Scientist: The target is the SIS domain-containing protein from Clostridium: MNSKEIIQGIKEKQGEIKSVIFVGCGASKADLYPAKYFLDGNAKALRVSHYTANEFNYATPEAVNDKSIVITASLGGTTPETVQANARAKELGAHVISLTRTVDSPLTKDADYVVYHRFAESYSAKLEKMGFALELAVEILQQFEGYDNYEDMQLAFSKIYDLADTAAKSAILDAKKFANEYKDSQ

The starting minibinder is: SELEEVADALENGSPPEGSEEFARVYVRLAERFARAKTPEEKERLREELRELIRIYFDAQEWRARR

Computed backbone of the complex, before any changes:
């Protein structure tokens, strides 16, 4: 299922969504931040939050219920805290979407929908987790609030993975340039 | 397996250095691309996105070799 079909399925079942909660550990939590950042800047009514899996498990927000979408990510689908977060979200009645590379992994057990992504096969593969999470966020905004730039953002997604694969490679010089530019631009 | 070991390291460690900064710039460039009015502006922003992605992932590969 693509992101549009997933969110359509939730909308058909629930009709109204009030919150979106991103949950993960380490690099997977970081890979969810583009989606969270997009919703923070564009959503008018949706409440948006971003937790480590341990934060979610030990201090689960009271507002998590059947009007919530919980989005989790685990590269191998085996991170114990994130698997536990899926189970907890499902217990509370939330709609659970999980991103993983691994078919039939523990993470998929309590996910209502699974988005499979690649990992290291290419630059486009490395981008997939962040990009697919961002696509979900754009669909959530479009289907529950509306998004004026939806069609043009969909065009951007249709090209971004090819752009990643055509990117030039450079070992040490470009790594130094990136680190300096990022540090200075903050 | 090697994949499982890499996944564990990524999930148990800190987020990659610069990941939040990359994410903010990435989202802003994608949104600017979506809002651009002319084909020339779209192409320029497309090239900026390509370069951002390249630099970020090359930097991660460079660091991972240590």
């Amino acid at each position: 299922m693509n992101s549009k079909e997933i969110i359509q399925g939730i909308k058909e079942k629930q009709g109204e969504i009030k919150s979106v909660i991103f949950v993960g550990c380490g690099a997977s939590k970081a890979d969810l931040y583009p989606a969270k950042y997009f919703l923070d800047g564009n959503a008018k009514a949706l409440r948006v939050s971003h937790y480590t899996a341990n934060e979610f498990n030990y201090a689960t927000p009271e507002a998590v219920n059947d009007k919530s979408i919980v989005i989790t990510a685990s590269l191998g689908g085996t991170t114990p805290e994130t698997v536990q977060a899926n189970a907890r979200a499902k217990e509370l009645g939330a709609h659970v979407i999980s991103l993983t590379r691994t078919v039939d992994s523990p993470l998929t057990k309590d996910a209502d929908y699974v988005v499979y992504h690649r990992f290291a096969e290419s630059y486009s593969a490395k981008l997939e987790k962040m990009g697919f999470a961002l696509e979900l966020a754009v669909e959530i905004l479009q289907q529950f609030e509306g998004y004026d730039n939806y069609e043009d953002m969909q065009l951007a997604f249709s090209k971004i993975y090819d752009l990643a694969d055509t990117a030039a490679k450079s070992a040490i010089l470009d790594a130094k340039k990136f680190a300096n530019e990022y540090k200075d631009s903050q | 397996s090697e994949l499982e070991e890499v996944a564990d390291a990524l999930e148990n460690g800190s987020p990659p250095e610069g990941s939040e900064e990359f994410a903010r710039v990435y989202v802003r460039l994608a949104e600017r691309f979506a809002r651009a009015k002319t084909p020339e502006e779209k192409e320029r922003l497309r090239e900026e996105l390509r370069e951002l992605i390249r630099i970020y992932f090359d930097a991660q590969e460079w660091r991972a070799r240590r």

Colleague: All structures and outcomes here are computed predictions, not measurements.

Scientist: What is your verdict on the binder mutations E11Y/E21R: a help, a hindrance, or neither?

Colleague: A large predicted hindrance, so the starting design remains our reference. Binder E11 hydrogen-bonds to target S28, T79 and the L75 backbone, a network that bulky tyrosine probably cannot reproduce. Binder E21 has no steady contact. The variant cannot be placed reliably, leaving its contacts unknown.

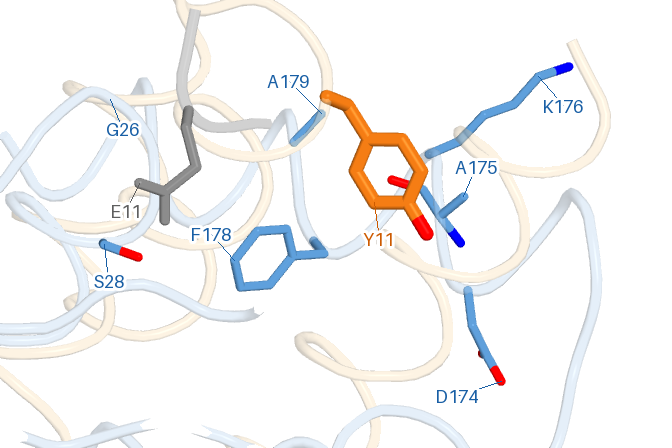
Binder E11Y is laid onto the earlier pose near target G26, S28 and D174, with the old side chain gray, the new one orange and target residues blue. Each close-up shows one of several predicted models, with close polar atoms joined by dashes; only those that persist from model to model count as bonds in the text.

Scientist: Is R24N/E31P/I55Q/A59V bad news or good?

Colleague: Very bad news for predicted binding, with no dependable placement. Binder R24 lies against target Y33 and Y37, while binder E31 touches target F38 and M153 and hydrogen-bonds to N42. Proline may also disrupt helix 2, though no mutation is isolated.

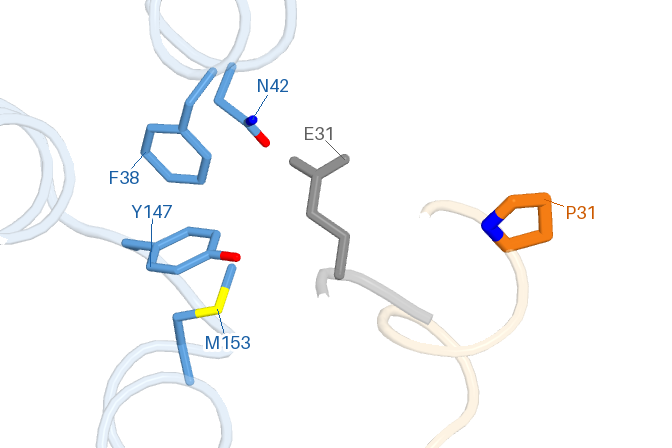
Binder E31P is laid onto the earlier pose beside target F38, N42, Y147 and M153.

Scientist: Which direction does binding move with R28K/I53A?

Colleague: Sharply downward in the prediction, and the pose becomes uncertain. Binder I53 rests on target I160 and A164, so alanine may leave a hydrophobic gap. The other mutation keeps the charge of binder R28, which only grazes target Y37.

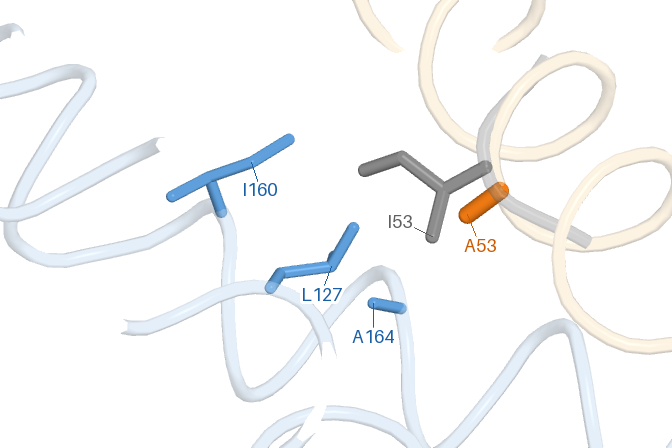
Binder I53A is shown with target L127, I160 and A164.

Scientist: How does E11R/R28K affect the favourability of binding?

Colleague: It is predicted to fall steeply, without a trustworthy pose. Arginine reverses binder E11's charge and cannot accept hydrogen bonds as glutamate does, which probably suits the site around target S28 poorly.

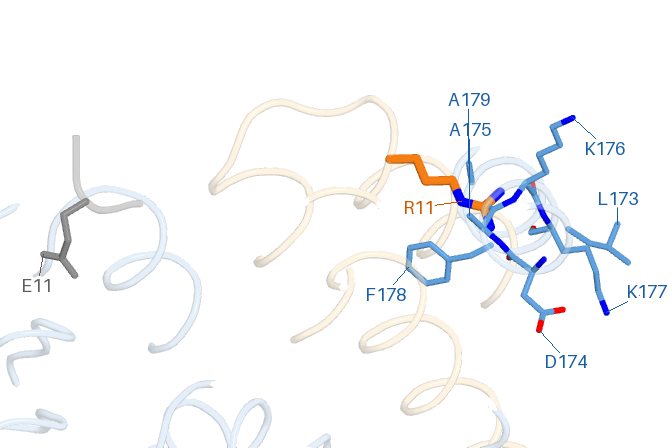
Binder E11R is laid onto the earlier pose with target L173, D174, K176 and K177.

Scientist: Does N12H/R54I bind more poorly than the reference, or more strongly?

Colleague: It is predicted to bind more strongly and becomes the reference. Binder R54 touches target A167 and forms a salt bridge with D174; isoleucine instead settles against target Y123. Binder Y26 also gains target L127. Since binder position 12 has no steady contact either way, the new hydrophobic packing is the likelier, though unproven, cause.

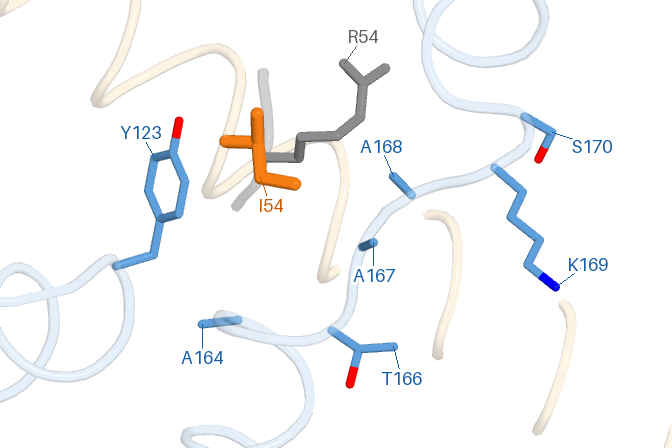
Binder R54I is shown with target Y123, A164 and A167.

Scientist: Does S19N/V27S/A30E/E31L bring about stronger binding?

Colleague: No, predicted binding weakens, in a different pose. Binder V27 sits among target P34, Y37, F38 and L134, a patch probably too hydrophobic for serine, which ends up by target A167 and A171. Binder E30 pairs with target K126, but binder L31 loses glutamate's hydrogen bond to target Y147.

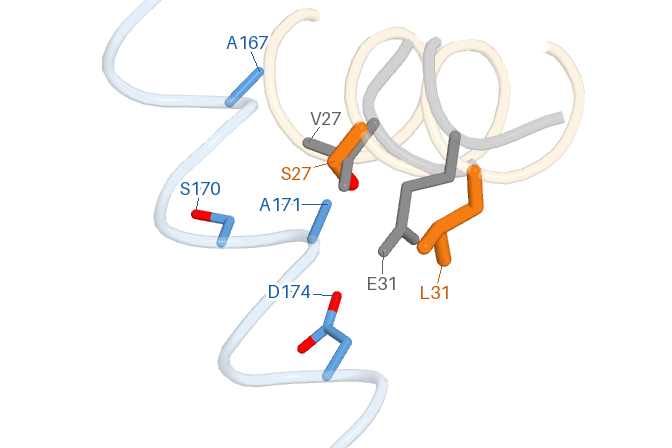
Binder V27S/E31L is shown near target A167 and A171, with the old binder laid onto the new pose.

Scientist: Is E11R/P16E a help, a hindrance, or neither?

Colleague: A severe predicted hindrance, with no reliable arrangement. It replaces both binder E11, which hydrogen-bonds to target S28 and the L75 backbone, and binder P16, which touches target A27. Either change could unsettle this edge of the interface.

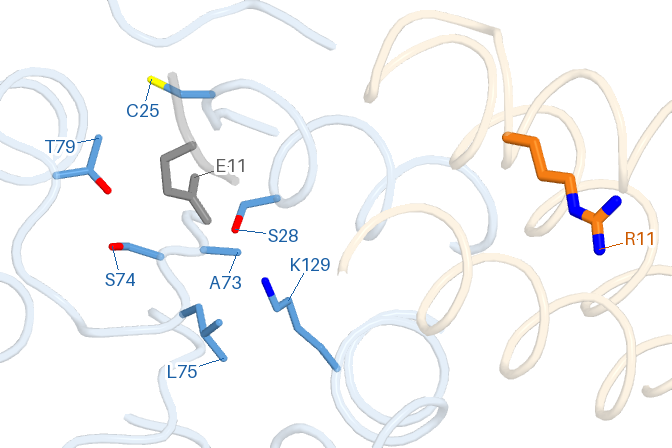
Binder E11R is laid onto the earlier pose beside target S28, L75 and T79.

Scientist: Is A23E/R50K bad news or good?

Colleague: Very bad, according to the prediction, which cannot place the binder confidently. Binder A23 tucks against target Y33 and P34, where a larger, charged glutamate may not fit. Replacing binder R50, beside target L163, with lysine seems gentler, but is not tested alone.

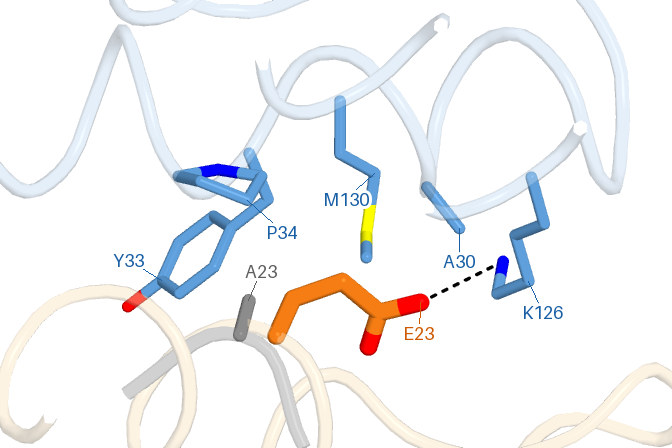
Binder A23E is shown with target A30, Y33 and P34.

Scientist: Which way does binding move with P16M/R46Y?

Colleague: Far downward, as modelled. Binder M16 meets target A30 instead of A27, and binder Y46 keeps target L163 while adding K159. However, the binder shifts, and helix 1 loses contacts with target F119, L75 and the A27 backbone. Proline's rigidity may help position that helix.

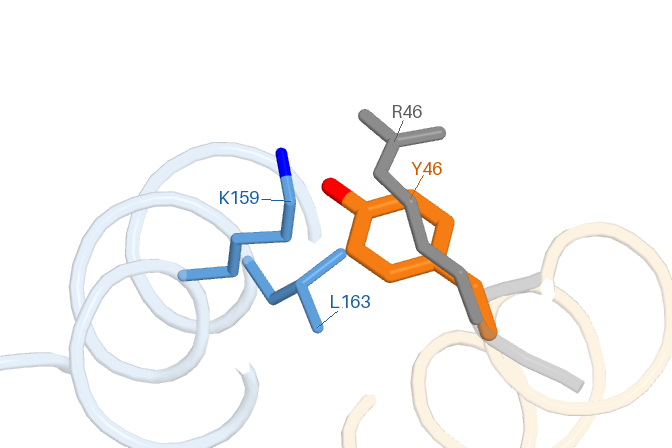
Binder R46Y is shown beside target K159 and L163, with the old binder laid onto the new pose.

Scientist: What does R24Q/R35H do to the favourability of binding?

Colleague: Computed favourability drops greatly, and the pose is unresolved. Binder R24 leans on target Y37, and binder R35 on target N149. Shorter side chains might lose that reach, but these contacts hardly explain so large a drop.

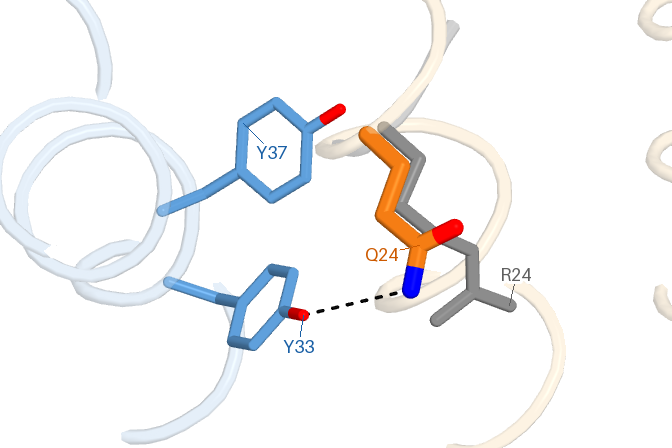
Binder R24Q is shown with target Y33 and Y37.

Scientist: Would you expect A30L/F57Y to bind more poorly than the reference, or more strongly?

Colleague: More strongly, by prediction, making it the new reference. Binder A30 reaches only target M153, whereas leucine extends to F157 and I160, plausibly filling a hydrophobic hollow. Binder Y57 preserves the ring's contacts with target Y123, K126 and L127 and adds a hydrogen bond to the K126 backbone. Either mutation, or both, could be responsible.

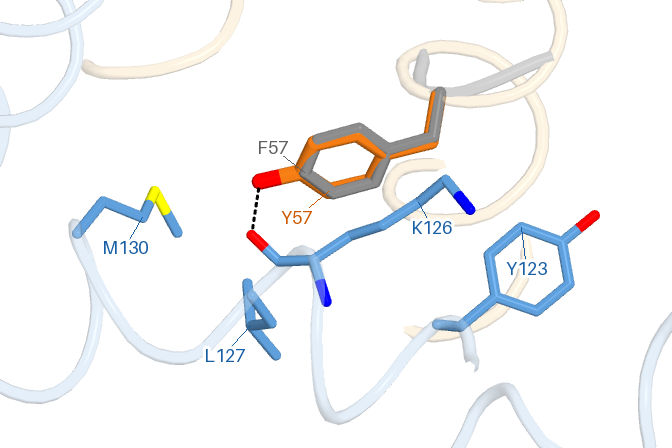
Binder F57Y is shown with target Y123, K126, L127 and M130.

Scientist: Does E20K/F22M give stronger binding?

Colleague: No, modelled binding weakens greatly. Binder position 20 still touches target Y33, but binder M22 loses the contact phenylalanine makes with target M130. The pose shifts, costing contacts with target A27 and T79. The missing ring is a plausible cause.

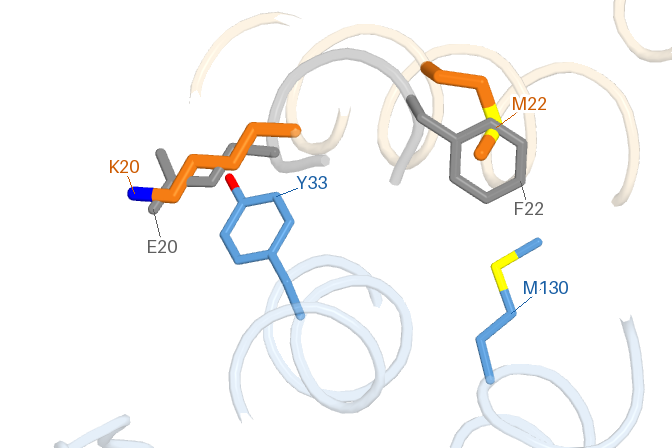
Binder E20K/F22M is shown with target Y33 and M130.

Scientist: What is your verdict on E31R/I53L?

Colleague: A major predicted hindrance, with no credible pose. Binder E31 hydrogen-bonds to target N42 and Y147, which may call for an acceptor that arginine cannot supply. Binder I53 fits against target Y123 and A164, where leucine's different branching could also matter.

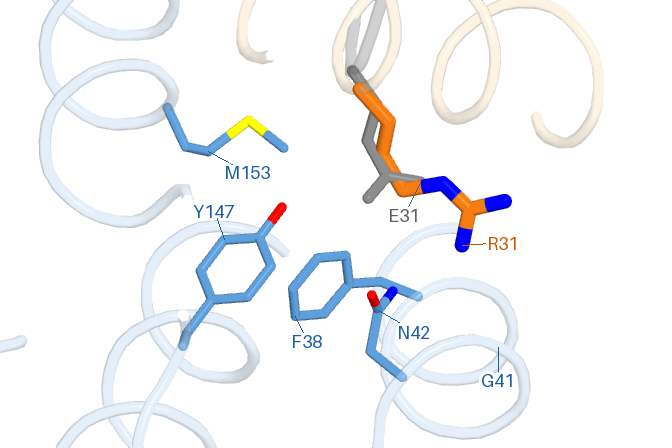
Binder E31R is shown with target F38, N42 and Y147.

Scientist: Is R50E/I53A good or bad news for binding?

Colleague: Very bad news in the prediction. Binder R50 runs along target L163, A164 and A167, whereas glutamate retains only A167. Binder A53 keeps target A164 but loses Y123. Shortening both side chains may loosen helix 3; the binder shifts and loses hydrogen bonds to target A27 and S28.

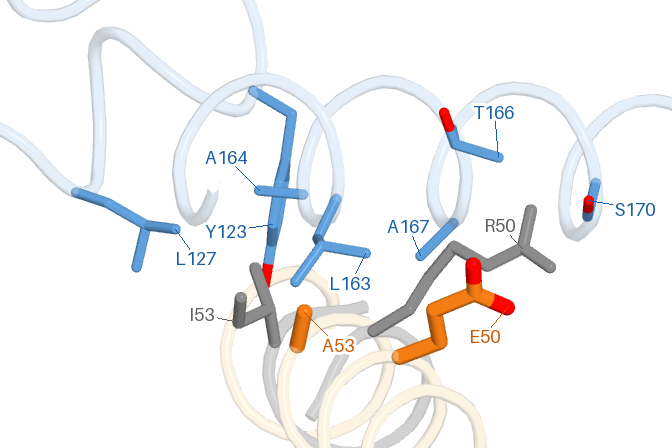
Binder R50E/I53A is shown with target Y123, L163, A164 and A167.

Scientist: Where does binding go with L10R/Y57Q?

Colleague: Steeply downward, as computed, with a shifted pose. Binder L10 touches target A27 and F119 and shares a backbone hydrogen bond with A27; arginine holds none of these. Binder Q57 retains only target Y123. Both polar replacements probably cover these surfaces less well.

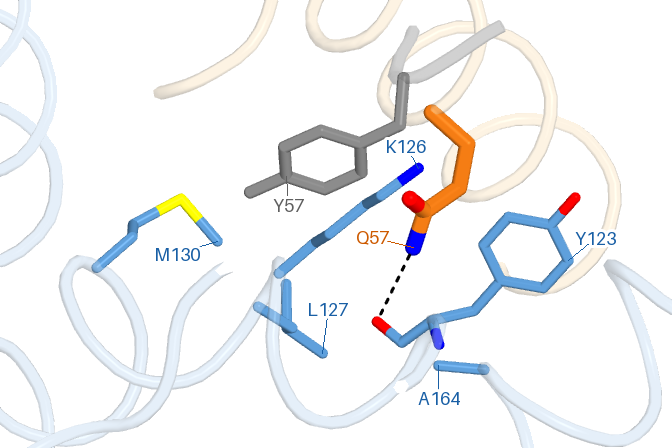
Binder Y57Q is shown with target Y123, K126 and L127.

Scientist: How is the favourability of binding affected by E11I/E20K/Y57F/Q60R?

Colleague: It is predicted to rise, and this variant becomes the reference. The pose shifts: binder position 11 trades its hydrogen bonds for packing against target L173, K176, K177 and N180, and binder L10 and P16 lose target A27. Glutamate's network thus seems important only in the earlier arrangement.

Binder R60 forms a salt bridge with target D31, where glutamine has no steady partner. Binder F57 gives up its hydrogen bond but adds target M130, and binder K20 stays on target Y33. No single mutation can take the credit.

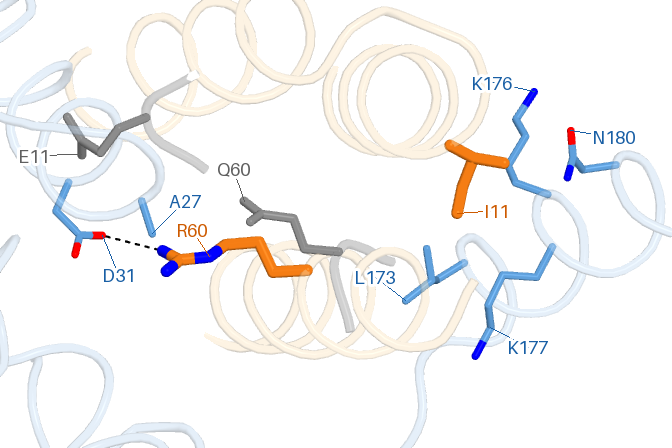
Binder E11I/Q60R is shown with target D31, L173, K176, K177 and N180, with the old binder laid onto the new pose.

Scientist: Does K20R/Y26F/F33W/E51R strengthen binding?

Colleague: No, predicted binding roughly matches the reference, which stays. Binder F26 engages target P34, L134 and I160, where tyrosine only brushes the surface. Binder W33 extends beyond target A156 to K159, I160 and L163. Losses may offset this: binder R51 drops glutamate's hydrogen bond to target S170, and binder I53 leaves target Y123.

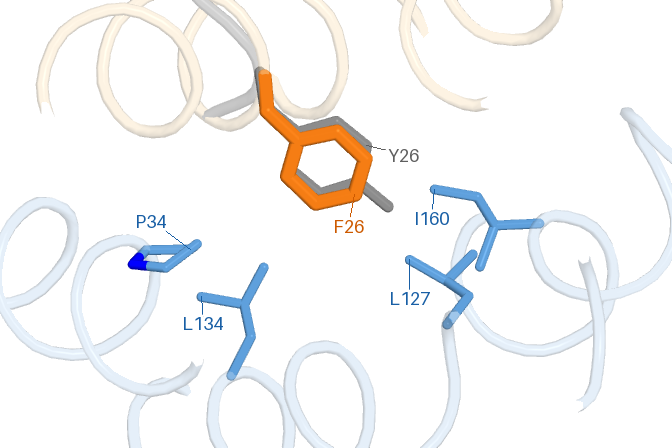
Binder Y26F is shown with target P34, L127, L134 and I160.

Scientist: Is E4L/V27Q/A59L/W62N a help, a hindrance, or neither?

Colleague: A predicted hindrance. Binder positions 4, 59 and 62 lose target I172, L173 and K177, respectively. Binder Q27 keeps target Y37 and F38 but loses P34, and the shifted helix 2 sheds further contacts. Like serine, glutamine may be too polar here, although neither is tested alone.

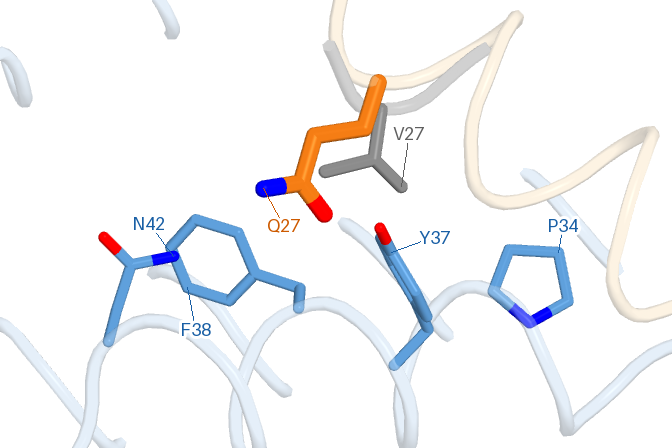
Binder V27Q is shown with target P34, Y37, F38 and N42.

Scientist: Which design is best overall?

Colleague: The one carrying E11I/N12H/E20K/A30L/R54I/Q60R, with binder position 57 back at phenylalanine. Its modelled interface is confident, and it is predicted to bind far better than the start: SELEEVADALIHGSPPEGSKEFARVYVRLLERFARAKTPEEKERLREELRELIIIYFDAREWRARR

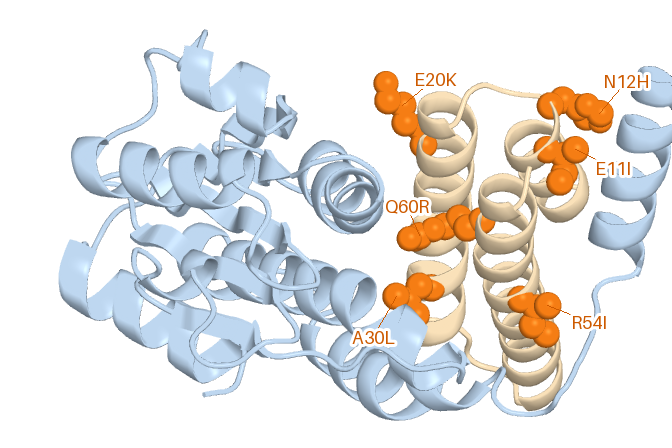
The final complex shows the target in pale blue and the binder in pale orange, with side chains that differ from the start as orange spheres.

Scientist: What does this target want from a binder?

Colleague: Because the mutations come in groups, each preference is an inference. On binder helix 2, the predictions favor aromatic F22 against target M130, small A23 against target Y33 and P34, and nonpolar V27 against target Y37 and F38. They also favor hydrophobic binder L30 reaching target M153, F157 and I160, and binder E31 hydrogen-bonding to target N42 and Y147.

On helix 3, they favor binder I53 and I54 against target Y123 and A164, long binder R50 along target L163, and either phenylalanine or tyrosine at binder position 57 beside target K126 and L127. In the best design, binder I11 adds packing near target L173, while binder R60 pairs with target D31.

The predictions argue against polar replacements at binder position 27, a bulky charge at 23, replacing glutamate at 31, shrinking or reshaping 53, and removing the rings at 22 and 57.